The target is a bacterial protein annotated as "Pathogenicity locus", or possibly one domain of it.

Target sequence: MPFSKEEKEALIELKGVGPTVIKRFEEIGIHSLEELKQYNAEDIAETVASMLNTTCWKNSPQAKSAINAAISLAKK

The binder is a nanobody, numbered sequentially along its chain, and it starts as: EVQLVESGGRLVRTGGSLRLSCAASGSVSTIDNMGWFRQAPGKEREVVALIKARTGDTWHADFVKGRFTISRDNAKNTVYLQMNSLKPEDTAVYYCAAIDTSLGKYYWGQGTQVTVSS

Computed backbone of the complex, before any changes:
């Protein structure tokens, strides 16, 4: 079940949340706002960093901020 | 630690079929999702299909919808990718992946080459 068109449109409106962030969510198995709201940004950022074999997402305030915005949207 | 071993990649003709296998071993009890990615020459790696470890629910990328099917043998911690109606643009190295978001871990296999000739 991919993110619905409506979910993607809502996510893309958030600061720092572009197609790449949504792609990262999908790549780690998060495919809906309902799923997204069960995680914290640190766990997501660490999983993405592990996926990419880099520390960039783990150490990025911008990435964590974008993830937190997406989780906040999911919890509305 | 989780180890993933893919097999089954080979040369096939357009319209052909192929089944990939990925065996998982090690600390597999906390894996949330397993699945398949691919990377074609000069392109970014892209997700093909994922399966949830606990529920068996599947997800397939739009570009493979109706042609590829992910499945899992729970008894052997093995996932499969059945690839039908293959096209030259499916040519890529296919990677098995295992995901443990609660531990912040993402594991990759070594990759298996699939080549689709016209």
């Amino acid at each position: 079940m991919p993110f619905s068109k409506e979910e993607k449109e809502a996510l893309i409106e958030l600061k720092g949340v572009g197609p790449t962030v949504i792609k990262r969510f999908e790549e780690i198995g998060i495919h809906s706002l309902e799923e997204l709201k069960q995680y914290n940004a640190e766990d997501i950022a660490e999983t993405v960093a592990s996926m990419l074999n880099t520390t960039c997402w783990k150490n990025s305030p911008q990435a964590k901020s974008a993830i937190n915005a997406a989780i906040s949207l999911a919890k509305k | 630690e989780v180890q993933l071993v893919e097999s089954g990649g080979r040369l096939v003709r357009t319209g052909g079929s192929l089944r990939l296998s990925c065996a998982a071993s090690g600390s597999v009890s906390t894996i949330d999702n397993m699945g398949w990615f691919r990377q074609a020459p000069g392109k970014e790696r892209e997700v093909v299909a994922l399966i949830k470890a606990r529920t068996g629910d599947t997800w397939h990328a739009d570009f493979v919808k109706g042609r590829f099917t992910i499945s899992r043998d729970n008894a052997k911690n093995t996932v499969y990718l059945q690839m039908n109606s293959l096209k030259p643009e499916d040519t890529a190295v296919y990677y098995c992946a295992a995901i443990d978001t609660s531990l912040g871990k993402y594991y990759w296999g070594q990759g298996t080459q699939v080549t689709v000739s016209s």

The site is mostly helical. Target residues Ile28, Ile30, Tyr39, Ile44 and Met51 offer nonpolar surface, while Glu27, Glu35, Asp43 and Glu46 bring negative charge. All structures here are modeled, and every binding outcome is a prediction drawn from them. Each variant is built on the baseline, the best design so far, and compared with it. Substitutions are always in the binder.

The first is Thr101Asn in CDR3, where threonine rests against target Tyr39 and Asp43. In this model, it appears to leave binding no better or worse. Asparagine hydrogen-bonds to target Thr47 and the Ile28 backbone, perhaps only repaying the cost of shedding water.

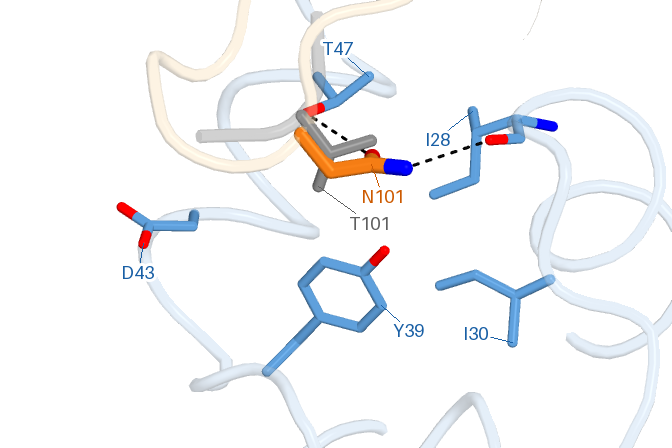
Thr101Asn, with the old side chain gray, the new one orange, and target residues including Ile28, Tyr39 and Thr47 blue. Throughout, dashed lines are the polar contacts of just the one model drawn; the text goes by what most predictions agree on, which may be fewer bonds.

Thr101Ile replaces the same threonine with a nonpolar side chain. What it does is boost predicted binding, and it joins the baseline. Isoleucine keeps the old contacts and reaches target Ile28, Ile30 and Ile44, suggesting that it covers a hydrophobic patch.

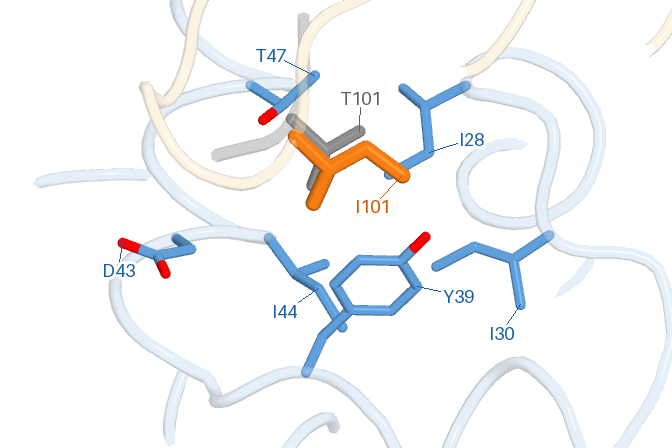
Thr101Ile beside target Ile28, Ile30, Tyr39 and Ile44.

Asp100Ala and Ser102Arg alter residues that only graze target Thr47 and Asp43, respectively. With both, the complex is predicted to form far more readily, and the pair is carried forward. Arg102 lies against target Tyr39 and hydrogen-bonds to the Gln38 backbone, while Ala100 stays peripheral. Binder Asn33 and Ile101 also gain hydrogen bonds. A more positive loop may suit this acidic site, but neither substitution can be credited alone.

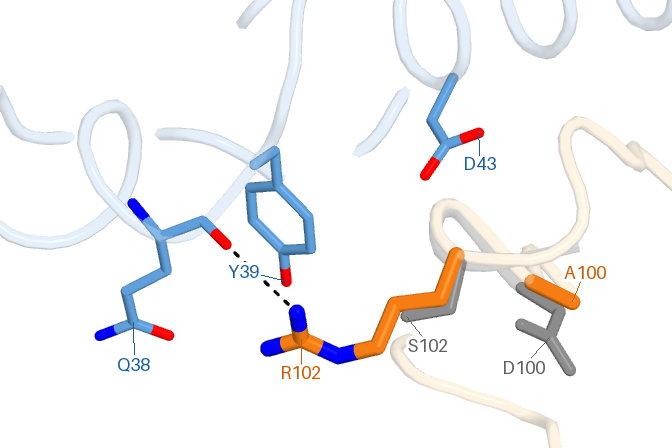
Asp100Ala and Ser102Arg with target Gln38, Tyr39 and Asp43.

Next come Leu50Ile in CDR2 and Gly104Asn in CDR3. The leucine brushes target Glu26, Glu27, Gly29 and His31, and the glycine skims Asp43, Glu46, Thr47 and Ser50. Affinity is expected to stay about the same, so neither is kept. Ile50 sits more firmly on the target and Asn104 hydrogen-bonds to target Asp43, a reminder that extra contacts need not bring a gain.

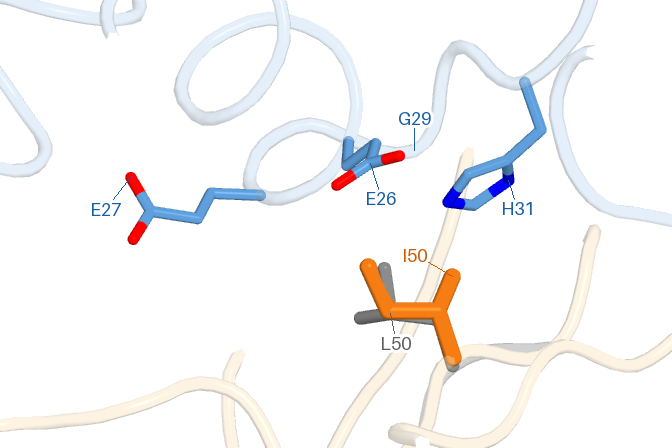
Leu50Ile near target Glu26, Glu27, Gly29 and His31.

Tyr106Glu replaces a CDR3 tyrosine that touches target Ile28, Ser50 and Met51 and hydrogen-bonds to the Glu27 backbone. In this variant, the binder's modeled hold is weaker, and tyrosine stays. Glutamate still meets Ser50 and Met51 but loses Glu27 and Ile28. Its charge probably fits poorly on a partly nonpolar surface near target acids.

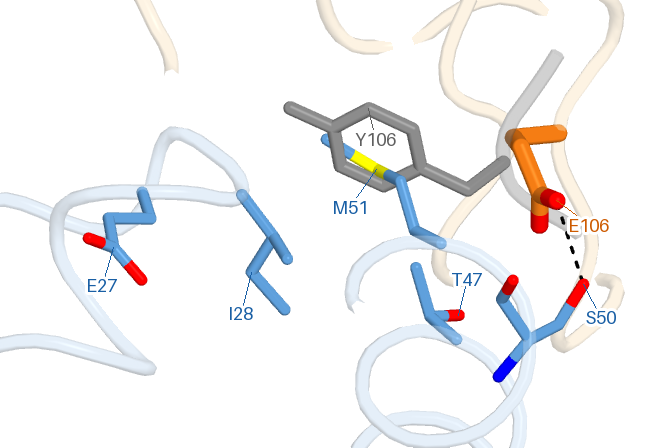
Tyr106Glu beside target Glu27, Ile28, Ser50 and Met51.

Gly104Lys puts a long, positive side chain where glycine skims target Asp43 and Glu46. Here predicted binding worsens greatly, and the baseline stands. Lysine forms salt bridges with both acids, so its own contacts do not explain the loss. The loop may shift to accommodate it, since binder Asn33 loses its hydrogen bond to the target Ile28 backbone.

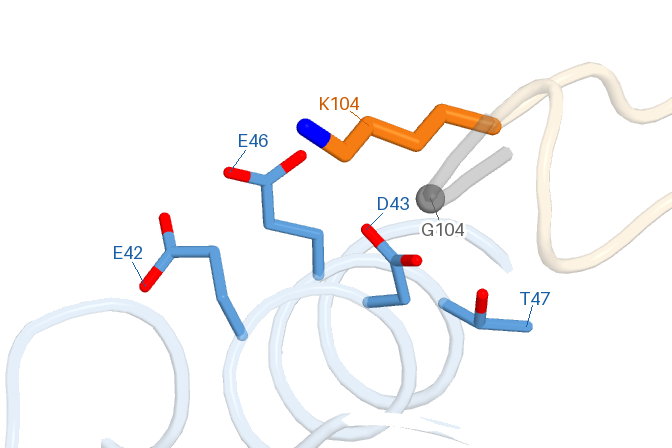
Gly104Lys near target Asp43, Glu46 and Thr47.

Ile99Met and Arg102Asn change an isoleucine resting on target Ile28 and the arginine engaging Gln38 and Tyr39. In the model, they appear to leave the binder far worse at binding, and both are dropped. Contact with Ile28 and Tyr39 persists, but the Gln38 bond and a positive charge disappear. Either loss could matter, as could methionine's flexibility.

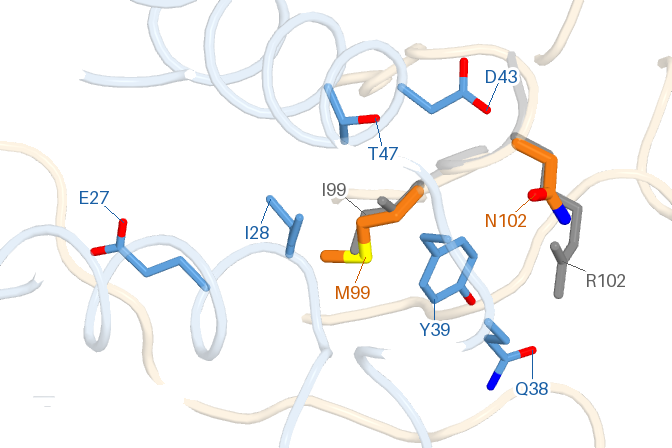
Ile99Met and Arg102Asn with target Ile28, Gln38 and Tyr39.

Asn33Leu replaces a CDR1 amide that bonds to the target Ile28 backbone and touches Gly29. Its effect is to reduce computed binding sharply, so asparagine remains. Leucine still touches Gly29, but its side chain cannot hydrogen-bond, and binder Lys52 loses its bonds to target Gly29 and His31. Asparagine seems to support a wider polar network.

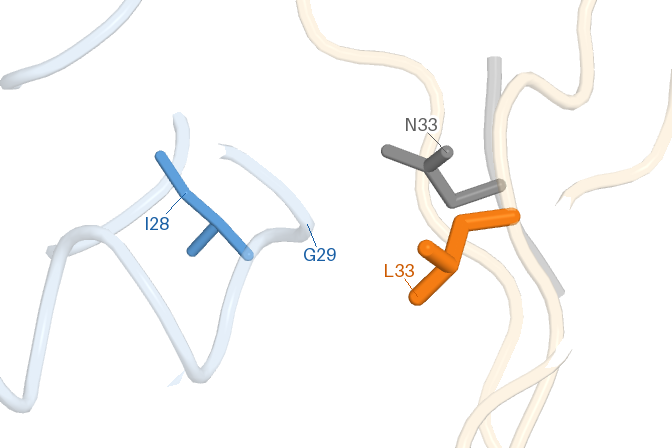
Asn33Leu beside target Ile28 and Gly29.

Ile101Arg and Tyr106Trp enlarge the isoleucine on target Ile28, Ile30 and Tyr39 and the tyrosine on Ile28, Ser50 and Met51. Upon these substitutions, the complex is expected to form far less readily, and neither is retained. Arg101 scarcely reaches Tyr39, while Trp106 trades a bond to the target backbone at Glu27 for one at Thr47. Uncovering the hydrophobic patch is a plausible cause, though tryptophan may contribute.

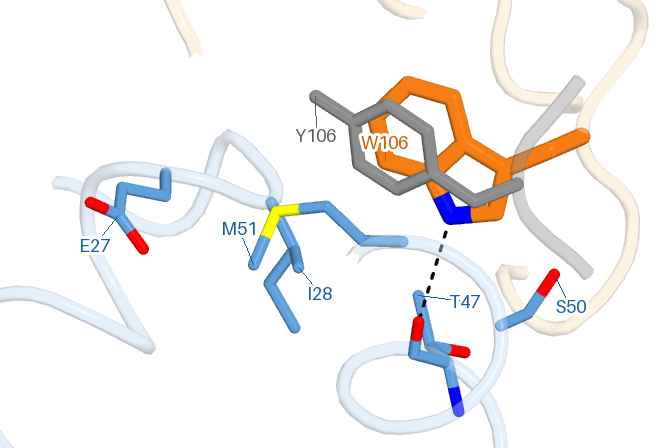
Tyr106Trp near target Glu27, Ile28, Thr47 and Met51.

Ile101Thr returns the starting residue to the position covering target Ile28, Ile30 and Tyr39. Affinity is predicted to decrease, and isoleucine stays. Threonine touches target Tyr39 and Ile44 but misses Ile28 and Ile30, supporting the idea that nonpolar coverage matters here.

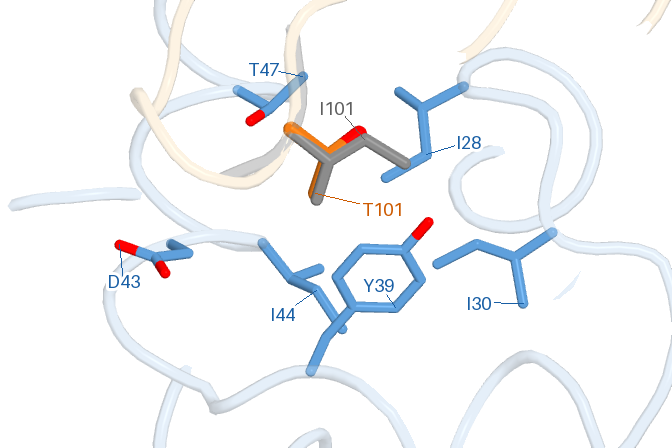
Ile101Thr with target Ile28, Ile30, Tyr39 and Ile44.

Leu50Ile now accompanies Ile101Asn, changing a light contact around target His31 and the isoleucine on the patch. This variant's computed grip is far weaker, and it is set aside. Ile50 meets His31, while Asn101 bonds to the target Ile28 backbone but gives up packing against Ile28 and Ile30. Asparagine is the likelier cause, although this pair cannot establish that.

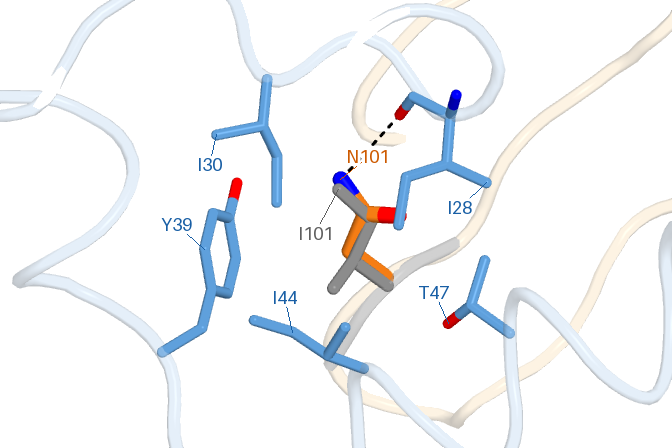
Ile101Asn beside target Ile28, Ile30 and Tyr39.

Tyr106Met puts a flexible chain in place of the tyrosine contacting target Glu27, Ile28, Ser50 and Met51. Here predicted binding improves, and methionine enters the baseline. It lies along target Thr47, Ser50 and Met51, without the Glu27 bond. Binder Asp32 now bonds to target Tyr39, and binder Ile101 reaches target Ile44, so the benefit may come from better seating of the whole interface.

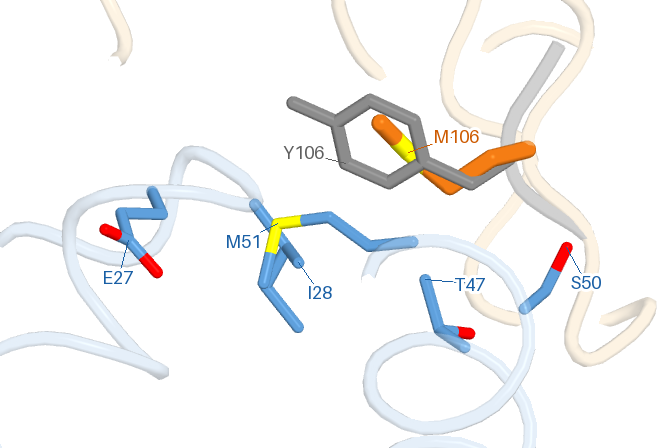
Tyr106Met near target Thr47, Ser50 and Met51.

Ile101Ser shrinks the residue covering target Ile28, Ile30, Tyr39 and Ile44. In this model, it appears to leave binding far worse, and it is not adopted. Serine cannot be placed reliably, so its contacts are unknown, but it is presumably too small and polar for the patch.

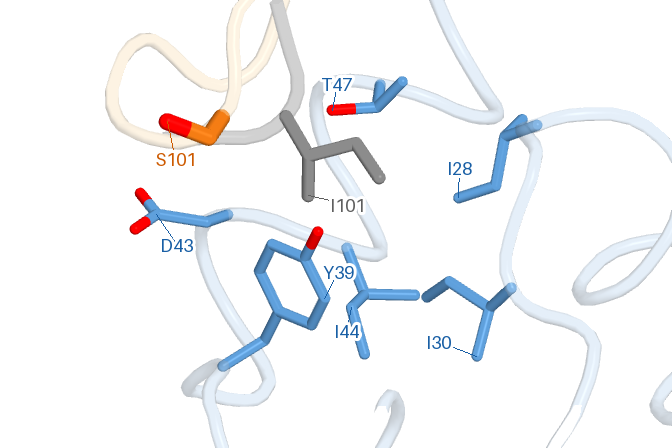
Ile101Ser with target Ile28, Ile30, Tyr39 and Ile44.

Met106Trp adds bulk where methionine meets target Thr47, Ser50 and Met51. What it does is cut predicted binding steeply, so methionine remains. Tryptophan reaches target Glu27 and Ile28 but leaves Thr47, while binder Asp32 and Phe37 lose target Tyr39 and Met51, respectively. The large rings may push the binder out of position.

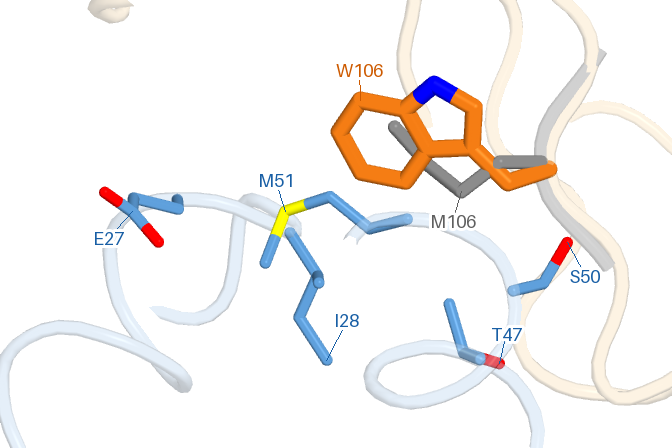
Met106Trp beside target Glu27, Ile28, Ser50 and Met51.

Lys52Asn comes with Ile101His. The CDR2 lysine hydrogen-bonds to target Gly29 and His31 and forms a salt bridge with Glu35, while the isoleucine covers the patch. The complex is predicted to form far less readily, and the baseline stands. Asn52 only grazes Glu35, and His101 keeps much of the patch but loses target Ile44 and Thr47. Either substitution could be responsible.

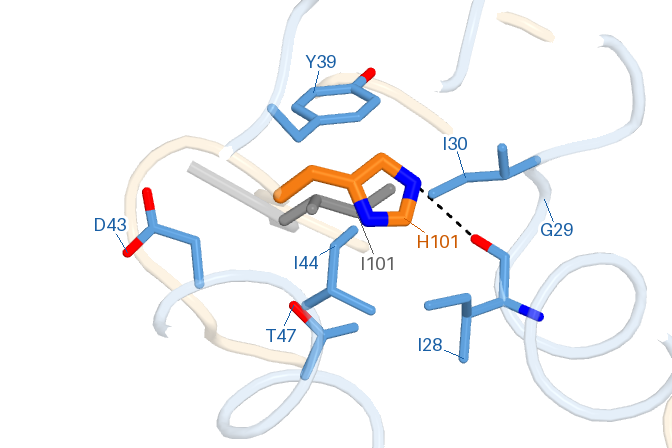
Ile101His near target Ile28, Ile30, Tyr39 and Ile44.

Ala53Val and Met106Phe change a CDR2 alanine with no lasting target contact and the methionine on target Thr47, Ser50 and Met51. Affinity is expected to stay roughly level, and neither is kept. Val53 still makes no consistent contact, while Phe106 retains methionine's partners and adds target Ile28. Losses elsewhere, including binder Asp32's bond to target Tyr39, may offset that gain.

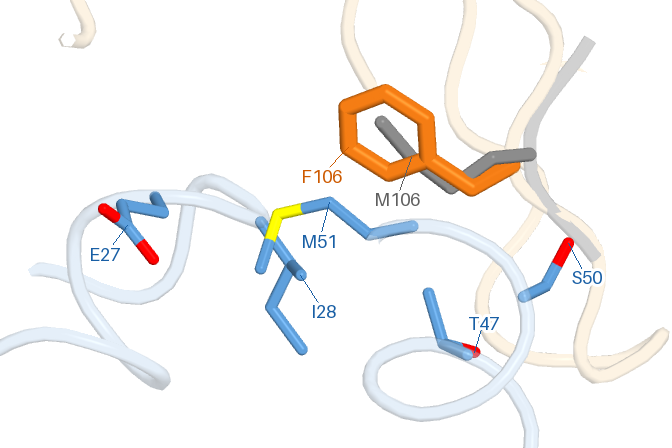
Met106Phe with target Ile28, Thr47, Ser50 and Met51.

The best design overall carries Asp100Ala, Thr101Ile, Ser102Arg and Tyr106Met. Its interface is modeled with confidence, and it is predicted to bind far better than the start.

Final sequence: EVQLVESGGRLVRTGGSLRLSCAASGSVSTIDNMGWFRQAPGKEREVVALIKARTGDTWHADFVKGRFTISRDNAKNTVYLQMNSLKPEDTAVYYCAAIAIRLGKMYWGQGTQVTVSS

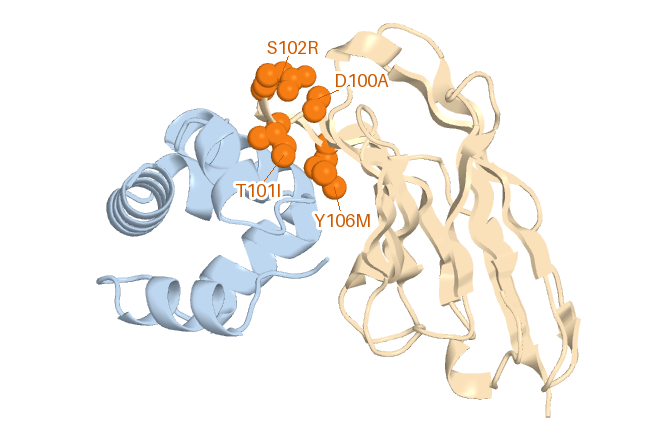
The final complex, with the target pale blue, the binder pale orange, and side chains that differ from the start as orange spheres.

Against this target, the predictions favor a nonpolar CDR3 core bordered by polar contacts. Binder position 101 does best with isoleucine covering target Ile28, Ile30, Tyr39 and Ile44. Position 106 favors methionine along target Thr47, Ser50 and Met51, with phenylalanine comparable when paired with Val53. Around them, the favored designs keep Asn33 bonding to the target backbone, Lys52 facing target Glu35, and Ile99, Ala100 and Arg102 in CDR3, though only Asn33 among these is varied alone. The predictions argue against polar or charged residues at 101, glutamate or tryptophan at 106, leucine at 33 and lysine at 104, even where they offer a new hydrogen bond or salt bridge.